Interviewer: The target is the fimbrial protein from Enterobacterales, and the binder is a nanobody.
Target sequence: MMKTVLKATLITALITGPVLAADGNGKVQLSDLHFATAANGLQQIEGTGTNVSGGPVKTVIVKFNLLQNGAVIGNTAAMAENLEPGQQWKLQAPYDSITNKPDSFKVTELTVFNN
Starting binder sequence: QVQLVESGGGLVQAGDSLRLSCAASGRTSSLKAAGWFRQALGKEREFVAVIMLFTDITYYTDSVKGRFTISRDNAKNTVYLQMNSLKPEDTAVYYCARGGKYNGGFPIEESDYDYWGQGTQVTVSS

The two are predicted to dock like this:
């Protein structure tokens, strides 16, 4: 029997810096997560992901809750594919803020597939 | 090779609903996004809606938000556009599209998509 309860460090921050959100197996690290406007003018969460697993990673999916005054008002996600050991990627999780703008976010899931 | 076939277009009155379908065949497992575009007579083709197939997040152009819903049925390899509260300005040829691998934001540009359907006409009379 295996308890796969991950203790993920959730980052809801406007502050850039080393932030250690990890998956349940320590395979991917997320840093510098923040709100941004993409080049196409759409709102997103941006940051950096790093493959720290020591091997190739096929797919990473990161899910977020979007919050306003502590209440969940939406969700978004980001993904990356085909990451070599040590490779970083620019994380982009776009969202539609049609009614209310979020003021924070939380990582709710980080899933890594090796093949 | 991927083929996309739209269906469900037609002539309706303002206020009516229509559901468009986009059935895909061929090798689609690497395609990360499914979108709908439309082209009104004499105008450029414009983005309508997208669903990101790995994450299920969606985005809509402003003029259709709250009225249109994009969805999918993986078992049928089919993407839908439910169009409610139709207006004469929604009259256009509607195209479905599928886009490939990427690690970015919402693909709202035509160049983000690799495969396109033939289009289906939607006409909304007042």
């Amino acid at each position: 029997m295996m308890k796969t309860v991950l203790k993920a460090t959730l980052i809801t921050a406007l502050i850039t810096g080393p932030v250690l959100a990890a998956d349940g197996n320590g395979k991917v690290q997320l840093s510098d997560l923040h709100f941004a406007t993409a080049a196409n003018g759409l709102q997103q969460i941006e940051g950096t992901g790093t493959n720290v697993s020591g091997g190739p990673v096929k797919t990473v999916i990161v899910k977020f809750n979007l919050l306003q005054n502590g209440a969940v008002i939406g969700n978004t996600a980001a993904m990356a594919e085909n990451l070599e050991p040590g490779q970083q990627w620019k994380l982009q999780a776009p969202y539609d803020s049609i009614t209310n703008k979020p003021d924070s976010f939380k990582v709710t899931e980080l899933t890594v597939f090796n093949n | 090779q991927v083929q996309l076939v739209e269906s469900g277009g037609g002539l309706v009155q303002a206020g009516d609903s229509l559901r468009l379908s986009c059935a895909a065949s061929g090798r689609t497992s690497s395609l990360k996004a499914a979108g709908w575009f439309r082209q009104a007579l004499g105008k450029e083709r414009e983005f309508v809606a997208v669903i990101m197939l790995f994450t299920d997040i969606t985005y809509y152009t402003d003029s259709v938000k709250g009225r249109f819903t994009i969805s999918r049925d993986n078992a049928k390899n089919t993407v839908y556009l439910q169009m409610n509260s139709l207006k004469p300005e929604d009259t256009a040829v509607y195209y479905c599209a599928r886009g490939g691998k990427y690690n970015g934001g919402f693909p709202i540009e035509e160049s983000d998509y690799d495969y396109w359907g033939q289009g289906t006409q939607v006409t909304v009379s007042s």
Everything said here about structure or binding comes from computational prediction, not from measurement.

Interviewer: Round one makes two replacements in the binder's CDR2, M52N and I57T. Is predicted binding to the target preserved?

Designer: Counting straight along the chain, M52 has no steady target contact, while I57 packs against the target's T76 and P94. Binding is not preserved; it is predicted to be reduced, so the starting design stays the reference. N52 only brushes M79, and T57 rests on T76 and A77, without P94. Threonine is smaller and more polar than isoleucine, which probably costs greasy contact.

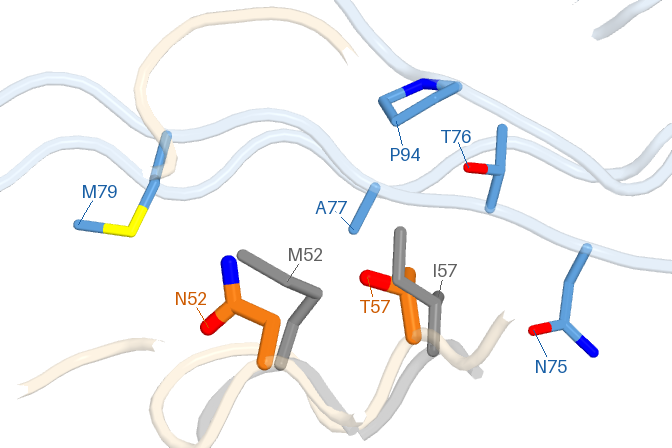
Close-up of I57T and M52N, old side chains gray, new ones orange, and target residues N75, T76, A77, M79 and P94 blue. In every panel, a dashed line is a polar contact in that particular model; the text counts only contacts that most of the models share.

Interviewer: Round two takes F54L in CDR2 and F106Y in CDR3. Does the pair undermine what the reference already does well?

Designer: F54 sits on the target's M79, and F106 covers L42, P94 and Y95. Yes, the pair is predicted to undermine it badly, and the reference stands. The model offers no trustworthy placement for the variant, so its new contacts can't be read. One possible reason is that F106 has mostly greasy surroundings, where tyrosine's extra hydroxyl may be unwelcome.

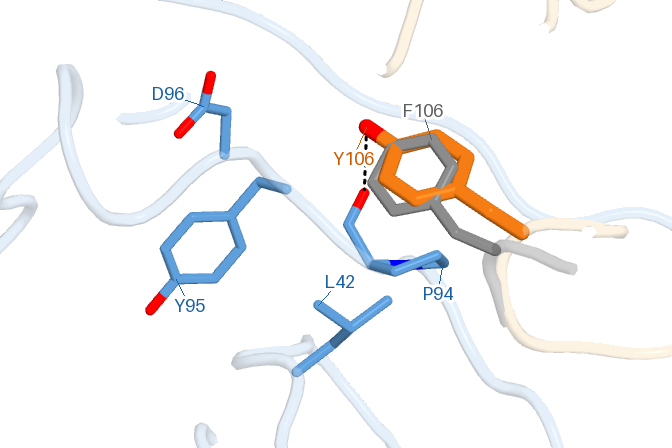
Close-up of F106Y with target residues L42, P94, Y95 and D96.

Interviewer: Round three keeps F106Y but pairs it with N103L, also in CDR3. How does that alter the predicted interaction?

Designer: N103 merely grazes the target's Q92, and F106 has the contacts just described. The interaction is predicted to be greatly diminished, and the reference is unchanged. Again no reliable pose comes back. F106Y is common to both failures, but each time it has a partner, so the blame can't be assigned.

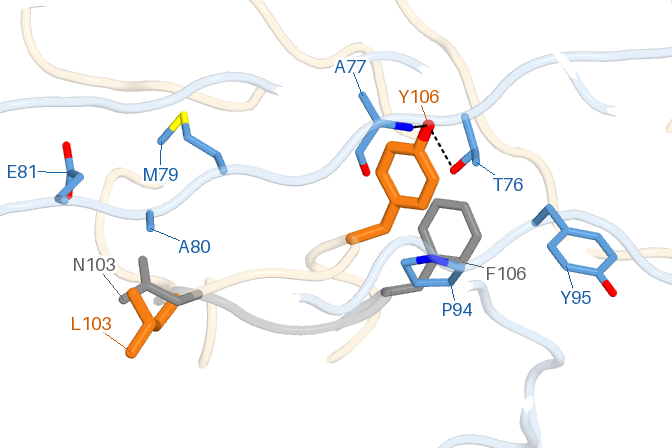
Close-up of F106Y and N103L with target residues T76, A77, M79, A80, E81, P94 and Y95.

Interviewer: Round four combines I57D in CDR2 with G105Y in CDR3. How would that change the interaction?

Designer: I57 packs on the target's T76 and P94, while G105 lightly touches Q92 and P94. The change is predicted to weaken binding severely, so the reference holds. The variant has no dependable pose. Aspartate puts a negative charge where a greasy side chain sat, a likely liability, though the tyrosine's share is unknown.

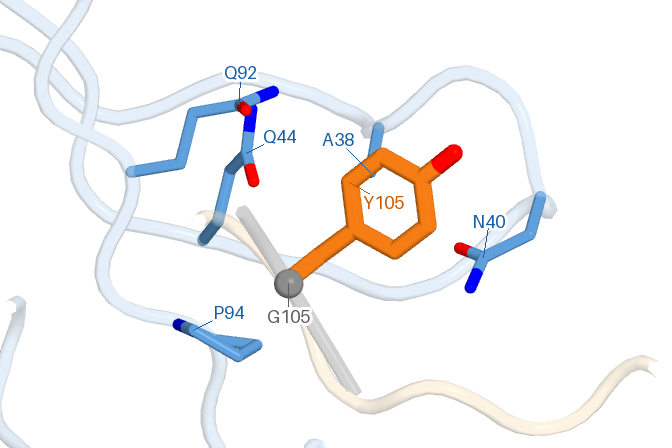
Close-up of G105Y with target residues A38, N40, Q44, Q92 and P94.

Interviewer: Round five brings Y59K in CDR2 and Y102F in CDR3. Is predicted binding preserved?

Designer: Y59 packs against the target's L42 and D96; Y102 makes only slight contact with M79. No, binding is predicted to fall sharply, and the reference remains. Lysine could in principle attract the negatively charged D96, but it gives up the aromatic ring that also covers L42. With no confident placement, that remains a guess.

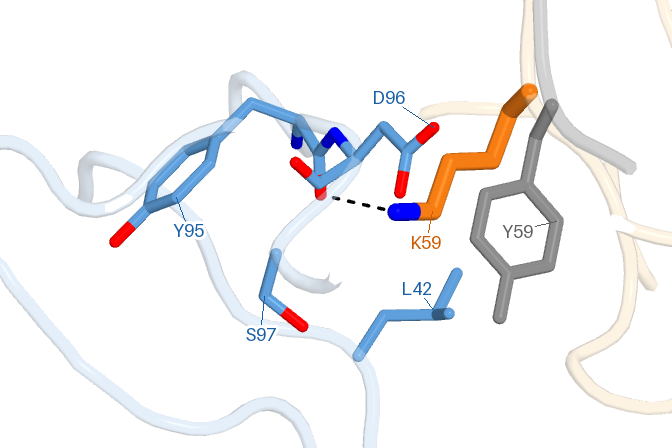
Close-up of Y59K with target residues L42, Y95, D96 and S97.

Interviewer: Round six changes two neighbouring CDR3 glycines, G104Q and G105H. Does this undermine the reference?

Designer: Both glycines lightly touch the target's Q92 and P94. No, the pair is predicted to build on the reference, with a clear improvement, and it becomes the new reference. Q104 still only grazes Q92 and P94, but H105 packs on A38 and N40. Elsewhere, Y102 now packs on A80, F106's backbone hydrogen-bonds to N40, and I57 trades P94 for A77. Histidine probably helps by offering a side chain where glycine has none, but the two replacements aren't separated.

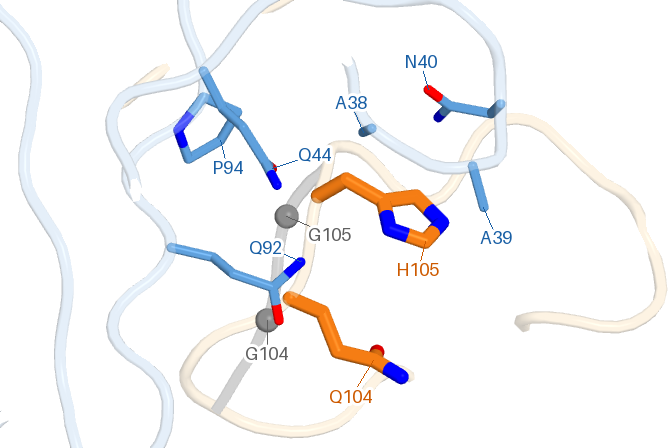
Close-up of G105H and G104Q with target residues A38, A39, N40, Q44, Q92 and P94.

Interviewer: Starting from that new reference, round seven tries Y59R with F106Y. How is the predicted interaction altered?

Designer: Y59 packs on the target's L42 and D96. F106 packs on L42, P94 and Y95, with its backbone bonded to N40. The interaction is predicted to be strongly diminished, and the reference stays. No usable pose emerges. As with lysine, arginine's charge may not make up for the lost ring at 59, but F106Y clouds the comparison.

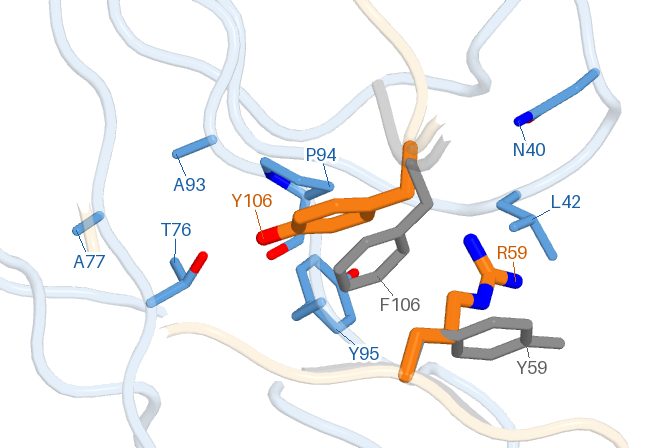
Close-up of F106Y and Y59R, the variant laid onto the earlier design's pose, with target residues N40, L42, T76, A77, A93, P94 and Y95.

Interviewer: Round eight is T55W in CDR2 plus H105Q in CDR3. How would they change the interaction?

Designer: T55 packs on the target's A77 and M79, and H105 on A38 and N40. They are predicted to weaken it greatly, leaving the reference in place. The model can't place this variant with confidence. Tryptophan is far larger than threonine, so crowding is a plausible cause, but glutamine may contribute too.

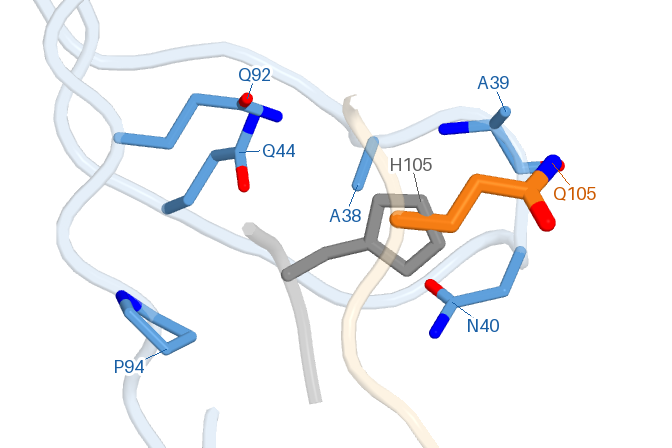
Close-up of H105Q, the variant laid onto the earlier design's pose, with target residues A38, A39, N40, Q44, Q92 and P94.

Interviewer: Round nine returns to F54L and sets H105 back to glycine, H105G. Is predicted binding preserved?

Designer: F54 packs on the target's M79, and H105 on A38 and N40. It is not; binding is predicted to be reduced, and the reference holds. L54 still packs on M79, but G105 only skims Q44, Q92 and P94. K32 lets go of M79 and Y102 of A80, while K65 gains I98 and I108 gains N40. Losing the histidine side chain is a likely part of the cost, and losing the aromatic ring at 54 may be another.

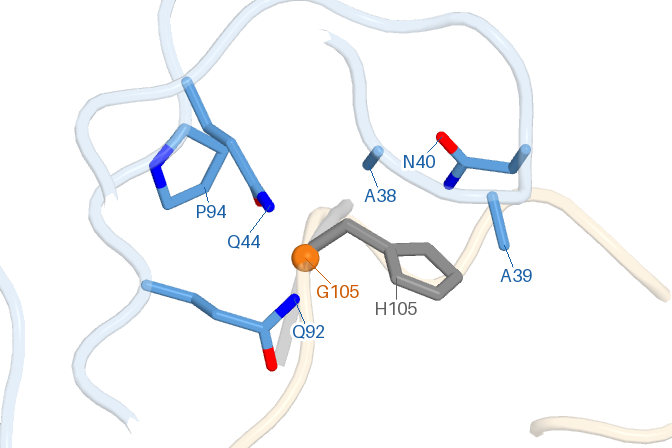
Close-up of H105G with target residues A38, A39, N40, Q44, Q92 and P94.

Interviewer: Round ten puts charges into CDR3 with N103D and H105K. Does that undermine the reference?

Designer: N103 lightly touches the target's M79, W89, K90 and Q92, and H105 packs on A38 and N40. Yes, it is predicted to undermine it heavily, so the reference stays. D103 keeps only a slight touch on Q92, K105 keeps N40 but loses A38, and Y102 loses A80. Charged side chains may settle poorly among these mostly uncharged neighbours, though the round can't say which one matters more.

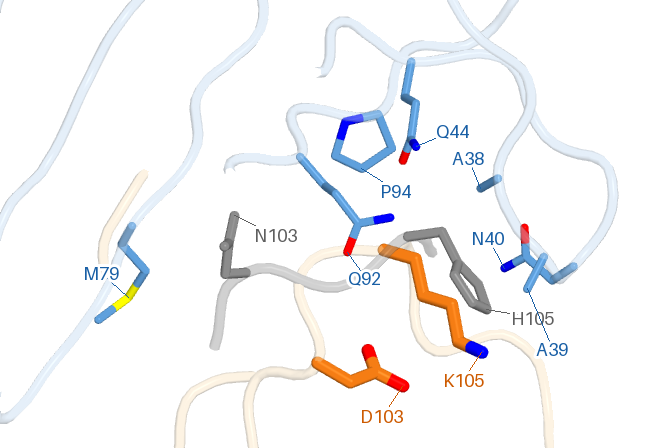
Close-up of H105K and N103D with target residues A38, A39, N40, Q44, M79, Q92 and P94.

Interviewer: Round eleven pairs K32N in CDR1 with T55W in CDR2. What happens to the predicted interaction?

Designer: K32 packs on the target's M79 and E81 and forms a salt bridge with E81; T55 packs on A77 and M79. The interaction is predicted to be much diminished, and the reference is kept. There is no credible pose to inspect. Asparagine carries no charge, so it can't replace the salt bridge, but T55W may be just as damaging.

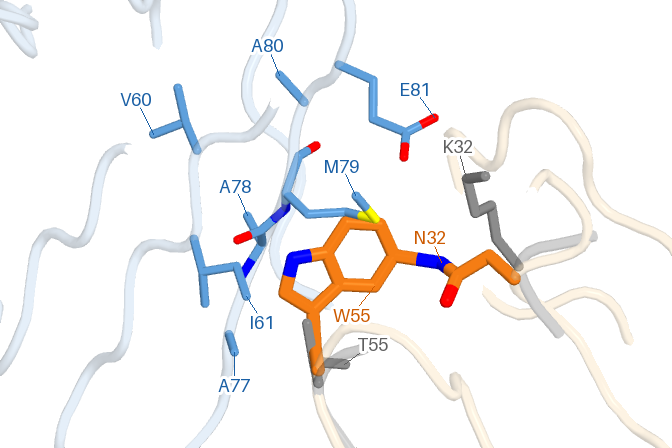
Close-up of T55W and K32N, the variant laid onto the earlier design's pose, with target residues V60, I61, A77, A78, M79, A80 and E81.

Interviewer: Round twelve tries I57N in CDR2 and F106I in CDR3. How would that change the interaction?

Designer: I57 packs on the target's T76 and A77. F106 covers L42, P94 and Y95, with its backbone bonded to N40. The pair is predicted to weaken binding drastically; the reference survives. The new contacts can't be resolved. Isoleucine is greasy but not aromatic, so the ring at 106 may matter, while asparagine brings polarity to a greasy spot at 57.

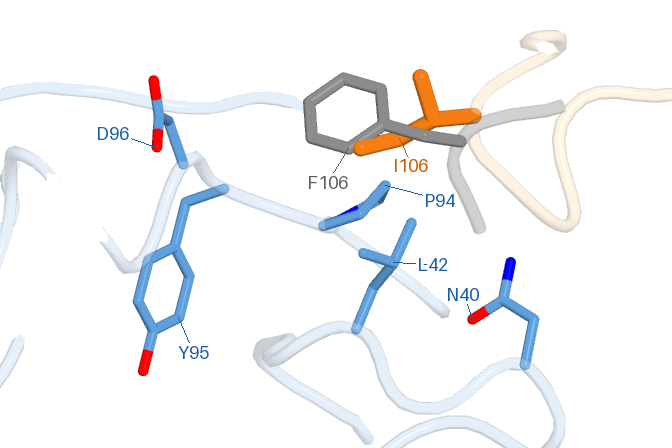
Close-up of F106I with target residues N40, L42, P94, Y95 and D96.

Interviewer: Round thirteen stays in CDR3 with N103Y and I108M. Is predicted binding preserved?

Designer: N103 lightly touches the target's M79, W89, K90 and Q92, while I108 packs on L42. No, it is predicted to be reduced, and the reference doesn't move. Y103 finds no steady contact, and M108 only skims L42. H105 loses both A38 and N40, and Y102 loses A80. The bulk of tyrosine may disturb the loop, but the methionine could share the blame.

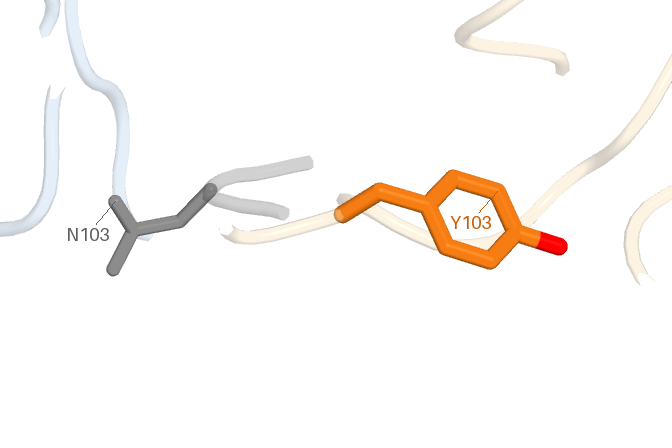
Close-up of N103Y, the old binder laid onto the new pose, with no target residue near enough to be drawn.

Interviewer: Round fourteen makes F54Y in CDR2 and H105N in CDR3. Does it undermine the reference?

Designer: F54 packs on the target's M79, and H105 on A38 and N40. No, it is predicted to build on the reference, clearly improving it, and it becomes the new reference. Y54 keeps M79. N105 packs on A38, N40 and P94, and its side chain hydrogen-bonds to Q43's backbone and to Q44. N103's backbone also bonds to Q92. I57 swaps A77 for P94, and K32 loses M79. The new hydrogen bonds suggest that a compact polar side chain suits 105, though F54Y may help too.

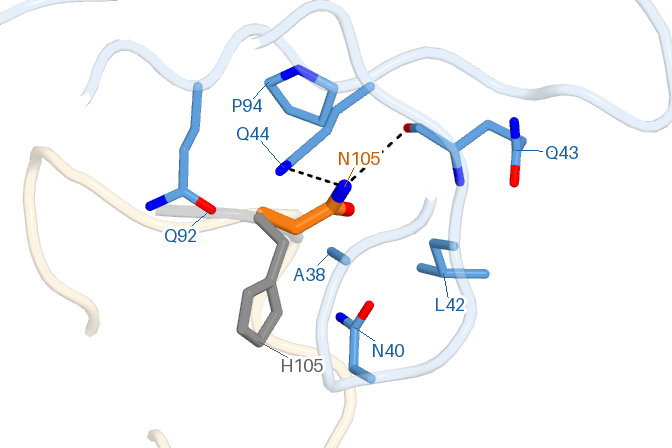
Close-up of H105N with target residues A38, N40, L42, Q43, Q44, Q92 and P94.

Interviewer: Against this newer reference, round fifteen is Y59L with Y102T. How is the predicted interaction altered?

Designer: Y59 packs on the target's L42 and D96, and Y102 on M79, A80 and E81. It is predicted to be greatly diminished, so the reference stands. No firm pose is available. Both replacements remove an aromatic ring, which is the likeliest common thread, but their effects can't be told apart.

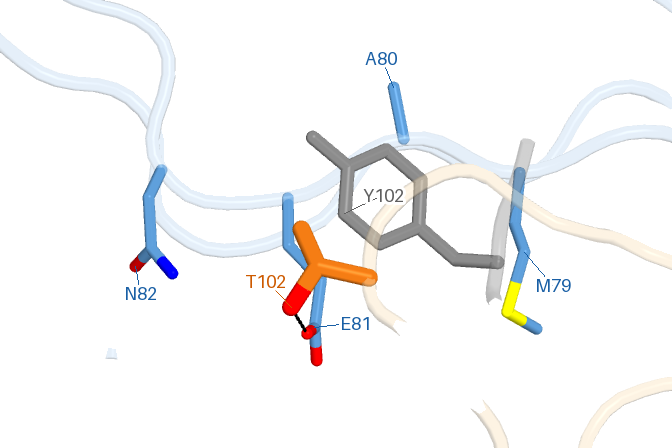
Close-up of Y102T with target residues M79, A80, E81 and N82.

Interviewer: Round sixteen trims two CDR3 asparagines, N103G and N105A. How would that change the interaction?

Designer: N103's side chain hydrogen-bonds to the backbone of the target's K90, and its own backbone bonds to Q92. N105 packs on A38, N40 and P94 and bonds to Q43's backbone and to Q44. The pair is predicted to weaken binding greatly, and the reference is retained. G103 and A105 are left with only light touches. Neither can offer a polar side chain, so the lost hydrogen bonds are a sensible explanation.

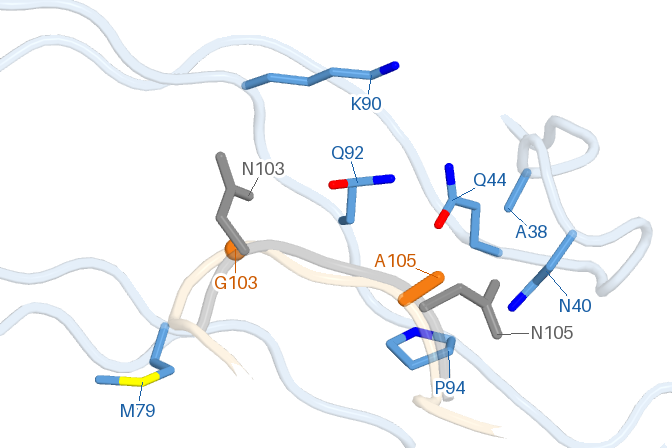
Close-up of N105A and N103G with target residues A38, N40, Q44, M79, K90, Q92 and P94.

Interviewer: Round seventeen takes Y102F and N103Q. Is predicted binding preserved?

Designer: Y102 packs on the target's M79, A80 and E81, while N103 bonds to K90's backbone and to Q92. Far from preserved, binding is predicted to drop steeply, and the reference stays. The variant can't be placed reliably. Glutamine is longer than asparagine and may not fit the same bonds, while phenylalanine lacks tyrosine's hydroxyl; either could matter.

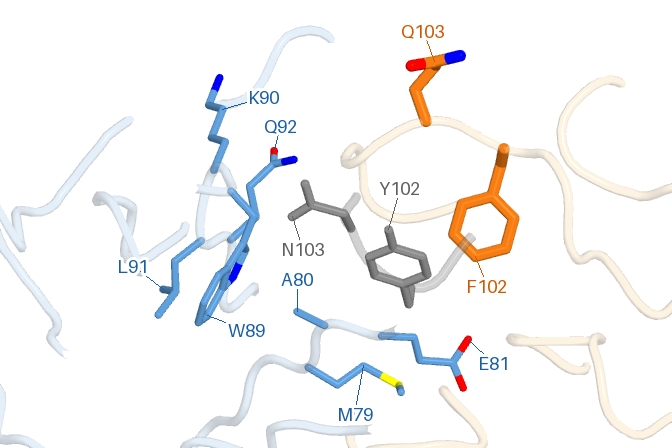
Close-up of Y102F and N103Q, the variant laid onto the earlier design's pose, with target residues M79, A80, E81, W89, K90, L91 and Q92.

Interviewer: Which design finishes as the best?

Designer: The one from round fourteen, which differs from the start by F54Y, G104Q and G105N. It is predicted to bind far better than the starting design, with moderate confidence in its interface.
Final binder sequence: QVQLVESGGGLVQAGDSLRLSCAASGRTSSLKAAGWFRQALGKEREFVAVIMLYTDITYYTDSVKGRFTISRDNAKNTVYLQMNSLKPEDTAVYYCARGGKYNQNFPIEESDYDYWGQGTQVTVSS

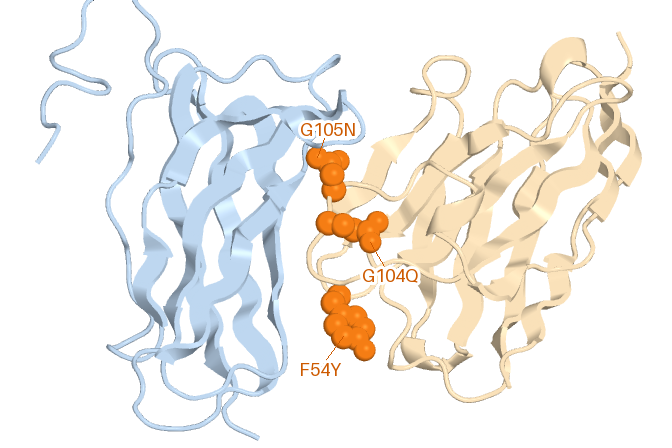
The whole final complex, target pale blue and binder pale orange, with the side chains that differ from the start shown as orange spheres.

Interviewer: So what does this target want from a binder?

Designer: The predictions favor a polar CDR3 tip beside greasy and aromatic anchors. Position 105 has the widest evidence: asparagine does best, histidine helps, and glycine, alanine, glutamine, lysine and tyrosine all sit in losing pairs. Asparagine at 103 also looks worth keeping, since all six rounds that replace it lose.

At 106, keep phenylalanine for L42, P94 and Y95; tyrosine and isoleucine both appear only in losing pairs. Keep tyrosine at 59, facing L42 and D96, and at 102, near M79, A80 and E81. An aromatic at 54 suits M79, with tyrosine in the best design and leucine in two losing ones. Position 57 favors greasy isoleucine, and 108 probably does too.

Lysine at 32 and 65 pairs with the acidic E81 and D96, though 65 is never varied and 32 only once. Avoid tryptophan at 55, and charge at 57, 103 or 105. Nearly all of these replacements are tested in pairs, so each lesson about a single position is a lean, not a proof.